The target is a fungal sorting nexin-3: MSGKREFKSFGSTEETMFSQHHKIPSTSEMYAEPENFLEIEVRNPKTHVPNGVDQRGMYTDYEIICRTNLPNFHKRASRVRRRYSDFEFFRKCLLKEISMLNNPRVVVPHLPGKIYLSNRFSDEVIEERRQGLNRWMQIVAGHPLLQSGSKTLIRFIEDDKFVG

The starting antibody Fv, numbered sequentially along each chain: VH: EVQLLESGGGLVQPGGSLRLSCAASGFPISRRTMSWVRQAPGKGLEWVSAINGHTGSTYYADSVKGRFTISRDNSKNTLYLQMNSLRAEDTAVYYCARAHSIGYPGLGLWGRGTLVTVSS VL: QSVLTQPPSVSAAPGQKVTISCSGSSSNIGRHYVSWYQQLPGTAPKLLIYDNNWRPSGIPDRFSGSKSGTSATLGITGLQTGDEADYYCGTLDDSLGAHVFGGGTKLTVL

In silico complex, binder last:
Amino acid sequence: MSGKREFKSFGSTEETMFSQHHKIPSTSEMYAEPENFLEIEVRNPKTHVPNGVDQRGMYTDYEIICRTNLPNFHKRASRVRRRYSDFEFFRKCLLKEISMLNNPRVVVPHLPGKIYLSNRFSDEVIEERRQGLNRWMQIVAGHPLLQSGSKTLIRFIEDDKFVG
Amino acid sequence: EVQLLESGGGLVQPGGSLRLSCAASGFPISRRTMSWVRQAPGKGLEWVSAINGHTGSTYYADSVKGRFTISRDNSKNTLYLQMNSLRAEDTAVYYCARAHSIGYPGLGLWGRGTLVTVSS
Amino acid sequence: QSVLTQPPSVSAAPGQKVTISCSGSSSNIGRHYVSWYQQLPGTAPKLLIYDNNWRPSGIPDRFSGSKSGTSATLGITGLQTGDEADYYCGTLDDSLGAHVFGGGTKLTVL
Repeated sequence: MSGKREFKSFGSTEETMFSQHHKIPSTSEMYAEPENFLEIEVRNPKTHVPNGVDQRGMYTDYEIICRTNLPNFHKRASRVRRRYSDFEFFRKCLLKEISMLNNPRVVVPHLPGKIYLSNRFSDEVIEERRQGLNRWMQIVAGHPLLQSGSKTLIRFIEDDKFVG
Repeated sequence: EVQLLESGGGLVQPGGSLRLSCAASGFPISRRTMSWVRQAPGKGLEWVSAINGHTGSTYYADSVKGRFTISRDNSKNTLYLQMNSLRAEDTAVYYCARAHSIGYPGLGLWGRGTLVTVSS
Repeated sequence: QSVLTQPPSVSAAPGQKVTISCSGSSSNIGRHYVSWYQQLPGTAPKLLIYDNNWRPSGIPDRFSGSKSGTSATLGITGLQTGDEADYYCGTLDDSLGAHVFGGGTKLTVL
């Protein structure tokens, strides 16, 4: 199935002539999507403490939720987890991919800065980073040329593990 | 934060009218389907009405068709329910609710509700 | 008299598992996504499950949803006294042209 809703209209003349009954449209029209949308959110930070290590090896990852009917995406809904270093790697891969595209210039914003403070695992600092990553992700995933042409973007949003 | 706040409930006589408001904050009401859901005292949930955020198309439960009108003012970010020809069976807490995401029928955000009592 | 049928009540002890069923038809559950709602006493409903089996942020993984044919099921494991609430299924119905809810299930944790 394509990742895109049917564009057929209900009650078309051809369908009306065949059925001889009033066409009963699906009630899913109550929740009908706009043409070509993408919603994305970076949420639900979680800090991990690997076995046998207190602060060394600790890291925070974030859930990326995406819902879309864009035809290039393979999943209508996806949920993956990414850590800050995954965003850094993604940005590097994305810039390399953009340099190979035949399309006009695309500007990828800088990520929110790294956190070097001793309180980098406090709830306040983690939430500030989540908000910055969320804004960044919405800009990148909302860009029409990346939506239509970036396989890197699709893999970052959909793949369980991001490898580039 | 993302919130919905209903107002305008109260006591009204049968045959009377009332207008409910739902003020939304933290998101534009024009992006997602908004709904009214009611719950009579001691009873379950009953869907009343919805407006699709993108098309503006409106939908009504059979029990309220012709008597209730859902509408919105996008500039005020407010959803309305005009209730006319009220009956005793319309007595309920009325909730404003928003679809959890675009294209899906789950109602993810709910207000606290406003009580409408129809009694003589 | 909802078109979606739920048991009126279920009960289980703390720590146990319970399932709550929602039976519908081909005009509703058979063709539309199912959602589940929790309503604690005196509060507004809260979404637990959407799109048959997805959890919103903040809902613990001991809540689960599934759908088969024209029926849906909410599963709750590791029951806690705070789970004592009313539970509703909801979906669309093409025959009614409406959003519909089940009649509700009262969960008692004994």

Every structure and outcome here is a computed prediction, with no measured affinity behind it.

## Trial 1: Three swaps across both chains

Q: Heavy-chain P105 packs on target Y31, light-chain H32 grazes target S26, T27 and S28, and light-chain Y50 both lies against and hydrogen-bonds to target R67. What comes of heavy-chain P105->I / light-chain H32->T / light-chain Y50->Q?

A: The variant scores below the starting design, which remains the reference, meaning the best design so far. No reliable binding pose emerges. Losing the proline's rigidity or the tyrosine's ring could matter, but the swaps cannot be judged separately.

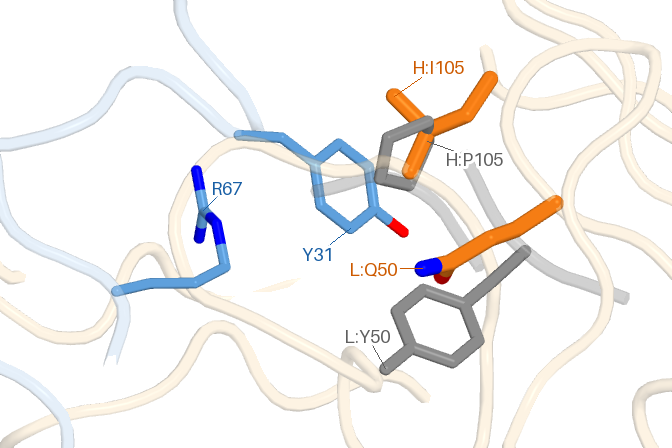
Heavy-chain P105->I and light-chain Y50->Q beside target Y31 and R67, with old side chains gray, new ones orange and target residues blue. These views use one predicted model apiece and draw its polar contacts as dashes; the description keeps to bonds found in a majority of the models.

## Trial 2: Heavy-chain 107

Q: Heavy-chain L107, in CDR-H3, only brushes target Y31. How does the smaller, polar L107->N fare?

A: It scores above the reference and takes its place. Asparagine makes the same faint contact, so the interface offers no clear explanation.

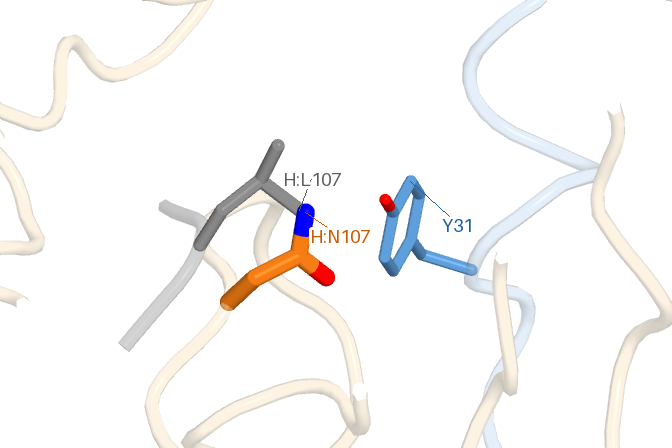
Heavy-chain L107->N near target Y31.

## Trial 3: Light-chain 94

Q: Light-chain D94, in CDR-L3, hydrogen-bonds to T27 on a target helix. What happens with D94->V?

A: The design scores below the reference, and the swap is dropped. The complex cannot be placed with confidence. Valine's side chain cannot accept a hydrogen bond, which suggests that this spot prefers a polar partner.

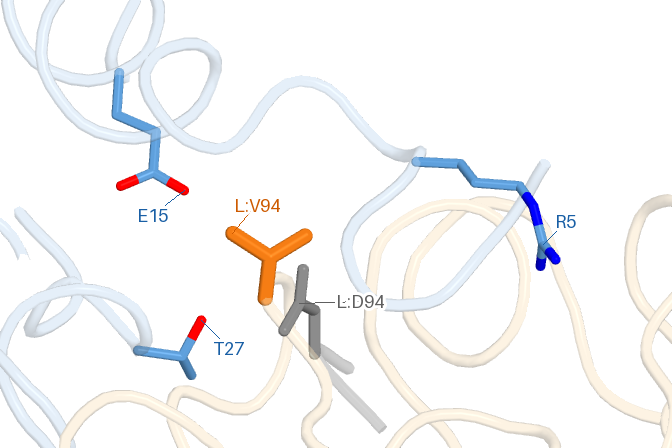
Light-chain D94->V with target R5, E15 and T27.

## Trial 4: Three CDRs at once

Q: Heavy-chain T33 hydrogen-bonds to the backbone of target M30 and packs on Y31. Heavy-chain I102 rests on target E33, P34, F37 and E39, while its backbone bonds to E39 and R67. Light-chain G97 skims target T27 and M30. What does heavy-chain T33->H / heavy-chain I102->D / light-chain G97->E do?

A: This combination scores far below the reference and is discarded. Its pose is uncertain. Aspartate seems a poor match for a patch that is partly greasy and partly acidic, though the added bulk at the other positions could also be responsible.

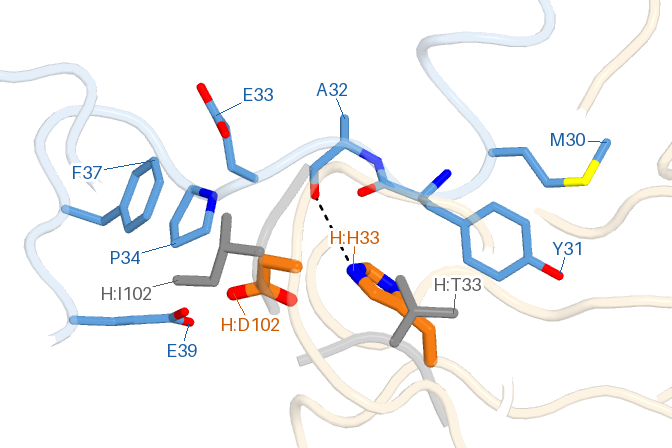
Heavy-chain I102->D and T33->H with target M30 through P34, F37 and E39.

## Trial 5: Heavy-chain 104

Q: Heavy-chain Y104, in CDR-H3, lies against R67 on a target strand. What if Y104->R brings in a positive charge?

A: The result scores above the reference and replaces it. The new arginine packs on R67 despite their like charges. Heavy-chain I102 loses touch with target E33, and light-chain D93 and H99 lose hydrogen bonds to target T27 and Y31. Arginines can stack their flat ends together, which may make the pairing tolerable, but the contacts do not account for the gain.

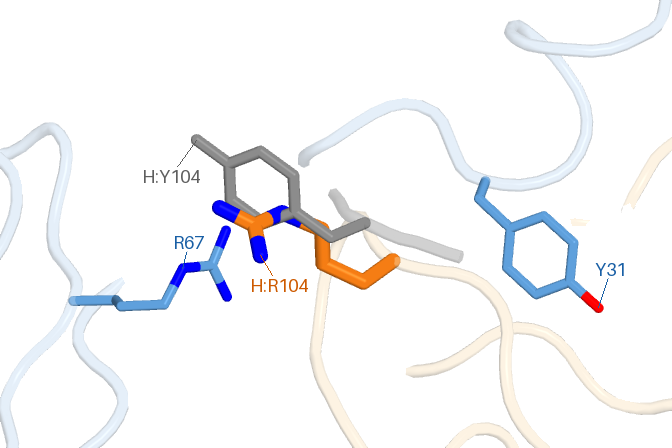
Heavy-chain Y104->R with target Y31 and R67.

## Trial 6: Heavy-chain 105

Q: Heavy-chain P105 sits against the ring of target Y31. How does P105->H do by itself?

A: It scores level with the reference, so proline stays. Histidine also packs on Y31, and the backbone of light-chain D93 regains its bond to target T27. Either ring apparently supplies a suitable surface.

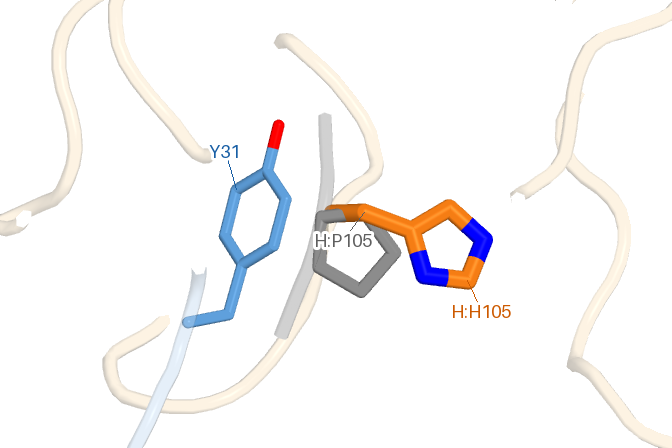
Heavy-chain P105->H beside target Y31.

## Trial 7: Heavy-chain 54

Q: Heavy-chain H54, in CDR-H2, packs on P34 in a target loop. What is the effect of the purely hydrophobic H54->I?

A: The swap scores far below the reference and is rejected. Isoleucine still reaches P34, but nearby heavy-chain N52 loses its hydrogen bond to the backbone of target A32. A flat, polar ring probably fits this exposed backbone better than a branched hydrocarbon does.

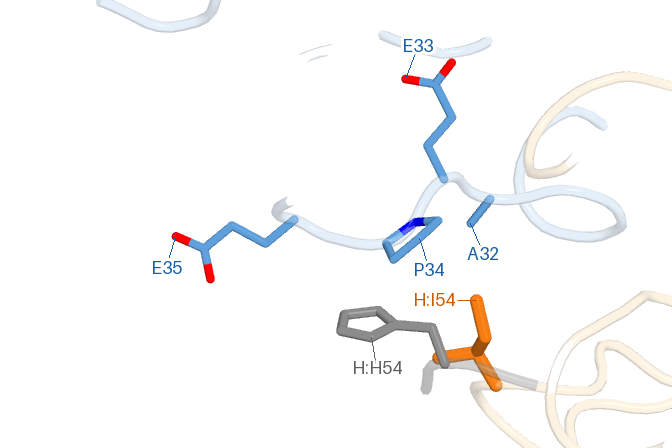
Heavy-chain H54->I with target A32, E33, P34 and E35.

## Trial 8: Heavy-chain 99

Q: Heavy-chain A99, at the base of CDR-H3, packs on target Y31. What does the slightly larger A99->V change?

A: It scores about even with the reference, and alanine is retained. Valine keeps the Y31 contact while the pose shifts, letting heavy-chain H54 pack on target A32 and bond to the backbone of A32 and E33. The extra bulk seems to be accommodated without net benefit.

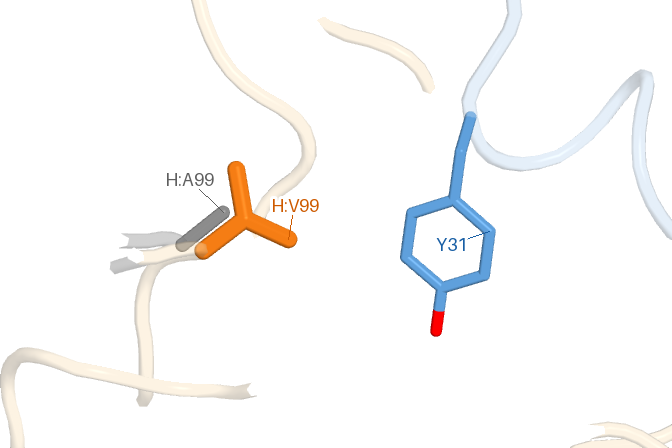
Heavy-chain A99->V next to target Y31.

## Trial 9: CDR-H2 and CDR-L3

Q: Heavy-chain N52 hydrogen-bonds to the backbone of target E29, M30 and A32 and packs on M30. Heavy-chain H54 rests on target P34, and light-chain D94 now only grazes target T27. How does heavy-chain N52->R / heavy-chain H54->L / light-chain D94->L turn out?

A: Together they score far below the reference, and none is kept. There is no trustworthy pose to inspect. Hydrophobic replacements at heavy-chain 54 and light-chain 94 have each fared poorly before, and arginine may be too long for the space at 52, but no single swap can be blamed.

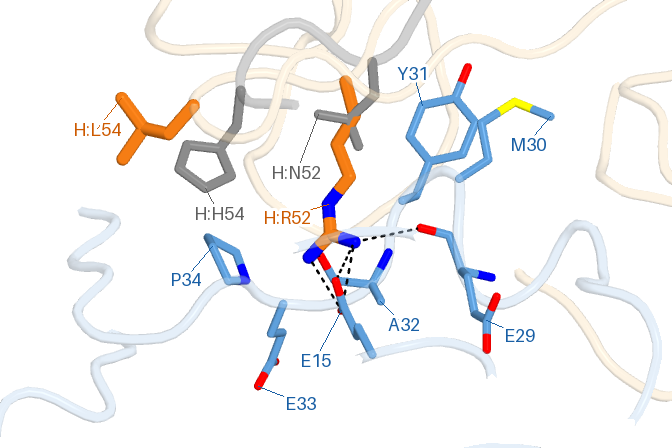
Heavy-chain N52->R and H54->L with target E15 and E29 through P34.

## Trial 10: Heavy-chain 52

Q: Heavy-chain N52 bonds to the target backbone at E29, M30 and A32. What follows from N52->H alone?

A: The variant scores on a par with the reference, which keeps its asparagine. Histidine retains the A32 bond and packs on target M30, Y31 and A32, while heavy-chain G103 gains a backbone bond to Y31. Heavy-chain Y59 loses its bond to target E29, and light-chain W54 leaves target R79. Added packing plausibly offsets the lost contacts.

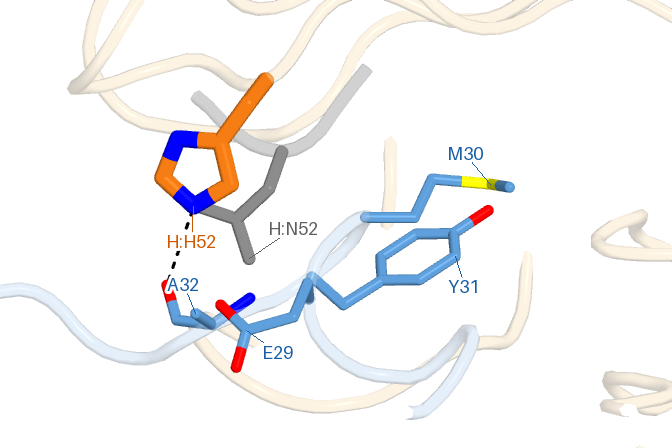
Heavy-chain N52->H with target E29, M30, Y31 and A32.

## Trial 11: Heavy-chain 107 again

Q: Heavy-chain N107 makes only glancing contact with target Y31. Where does the much larger N107->W land?

A: It scores far below the reference and goes no further. Yet tryptophan packs on Y31, heavy-chain I102 regains target E33, and heavy-chain G103 forms a backbone bond to Y31. These gains cannot explain the drop; perhaps so large a side chain strains the base of the loop.

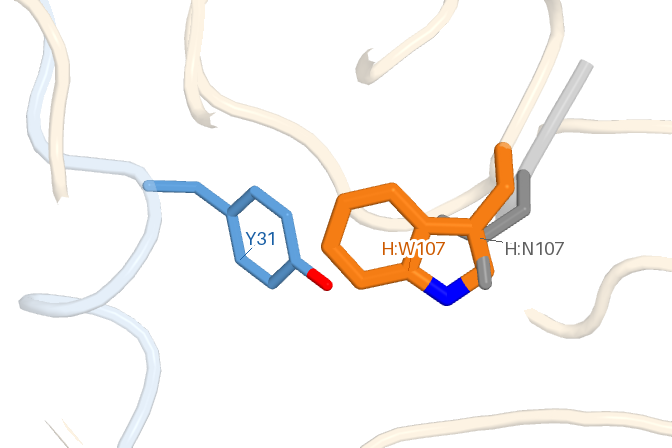
Heavy-chain N107->W beside target Y31.

## Trial 12: Light-chain 99

Q: Light-chain H99, in CDR-L3, now just brushes target M30 and Y31. What about H99->N?

A: This one scores above the reference and is carried forward. Asparagine hydrogen-bonds to Y31. Heavy-chain H54 also packs on target E33 and bonds to the backbone of A32 and E33, although heavy-chain A99 loses its Y31 contact. The compact amide likely meets the tyrosine at a better angle than histidine does.

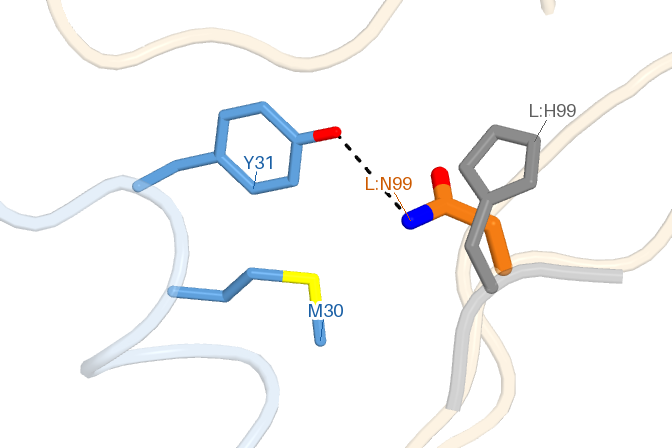
Light-chain H99->N with target M30 and Y31.

## Trial 13: CDR-H3 and CDR-L2

Q: Heavy-chain P105 packs on target Y31, heavy-chain N107 has no consistent target contact, and light-chain P56 skims target R43. What comes of heavy-chain P105->H / heavy-chain N107->F / light-chain P56->A?

A: Scoring above the reference, the trio becomes the new one. Histidine packs on Y31, phenylalanine grazes it, and alanine stays at the fringe of R43. The new hydrogen bonds appear elsewhere: heavy-chain S101 reaches target E39 and R67, and the backbone of light-chain G58 reaches target N44. Replacing prolines may let the loops settle differently, but P105->H alone made little difference earlier, and the credit cannot be divided.

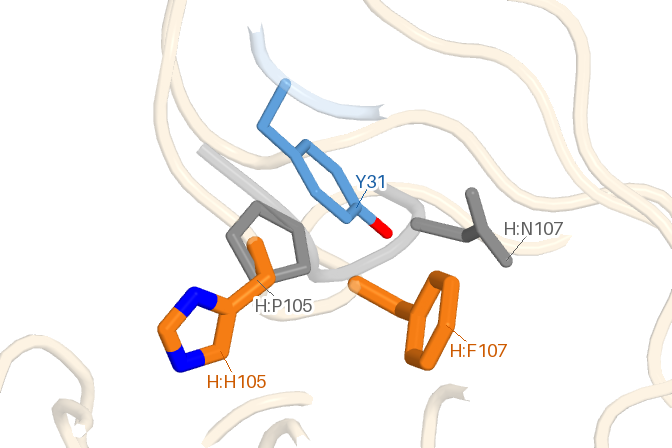
Heavy-chain P105->H and N107->F near target Y31.

## Trial 14: Light-chain 33

Q: Light-chain Y33, in CDR-L1, makes no lasting contact with the target. What does removing its hydroxyl with Y33->F do?

A: The design scores much the same as the reference, so tyrosine remains. Phenylalanine is equally detached, suggesting that the hydroxyl contributes little to predicted binding.

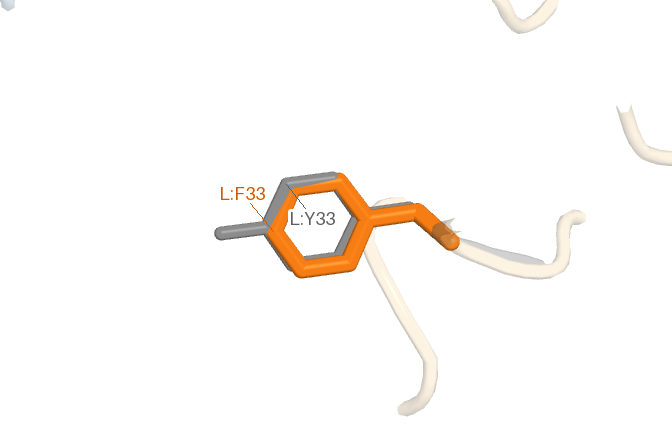
Light-chain Y33->F, with no target residue close enough to draw.

## Trial 15: Three heavy-chain positions

Q: Heavy-chain Y59 packs on target S26, E29 and M30, heavy-chain S101 hydrogen-bonds to target E39 and R67, and heavy-chain R104 lies against R67. How does Y59->E / S101->N / R104->E compare?

A: It scores below the reference and is set aside. Heavy-chain E104 forms a salt bridge with R67, but N101 merely packs on R67, without serine's hydrogen bonds, and E59 loses contact with the similarly charged target E29. Those losses may outweigh the salt bridge, though none of these swaps is tested alone.

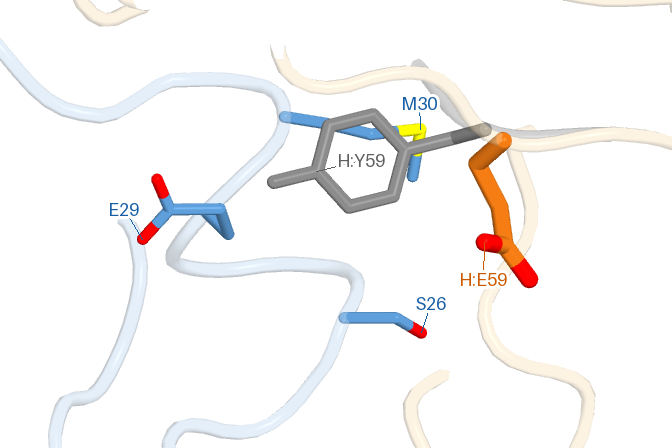
Heavy-chain Y59->E with target S26, E29 and M30.

## The resulting design

The best design comes from trial 13. It carries heavy-chain Y104->R / P105->H / L107->F and light-chain P56->A / H99->N, scores far above the start, and has a confidently predicted interface.

Its sequence is: VH: EVQLLESGGGLVQPGGSLRLSCAASGFPISRRTMSWVRQAPGKGLEWVSAINGHTGSTYYADSVKGRFTISRDNSKNTLYLQMNSLRAEDTAVYYCARAHSIGRHGFGLWGRGTLVTVSS VL: QSVLTQPPSVSAAPGQKVTISCSGSSSNIGRHYVSWYQQLPGTAPKLLIYDNNWRASGIPDRFSGSKSGTSATLGITGLQTGDEADYYCGTLDDSLGANVFGGGTKLTVL

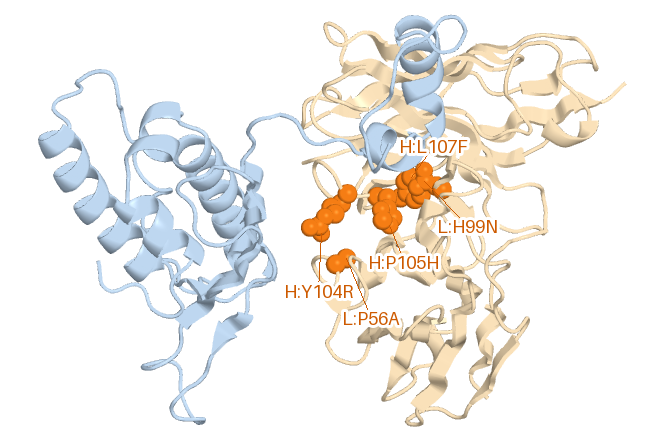
The final complex, with the target pale blue, the binder pale orange and side chains that differ from the start as orange spheres.

## What this target wants

The predictions favor a snug fit around the target's helical M30 and Y31. Heavy-chain W47, A50 and Y59 pack on M30, while heavy-chain T33, a ring at heavy-chain 105 and light-chain L92 surround Y31. Compact polar groups suit the edges, with light-chain N99 bonding to target Y31 and light-chain D94 to target T27.

Along the target backbone from E29 to E33, the models prefer hydrogen-bonding side chains: asparagine or histidine at heavy-chain 52, and histidine at 54.

On the target's strands, heavy-chain R32 pairs with E39, the small hydroxyl of heavy-chain S101 links E39 and R67, and hydrophobic heavy-chain I102 covers F37 and the nearby loop residue P34. Arginine at heavy-chain 104 is favored over tyrosine even beside R67. Light-chain CDR-L2 and its neighbors extend the interface to target R43, N44 and R79.

The predictions argue against aliphatic side chains at heavy-chain 54 or light-chain 94, and against tryptophan at heavy-chain 107. Acidic replacements at heavy-chain 59, 102 and 104 also deserve caution, though they appear only in combinations.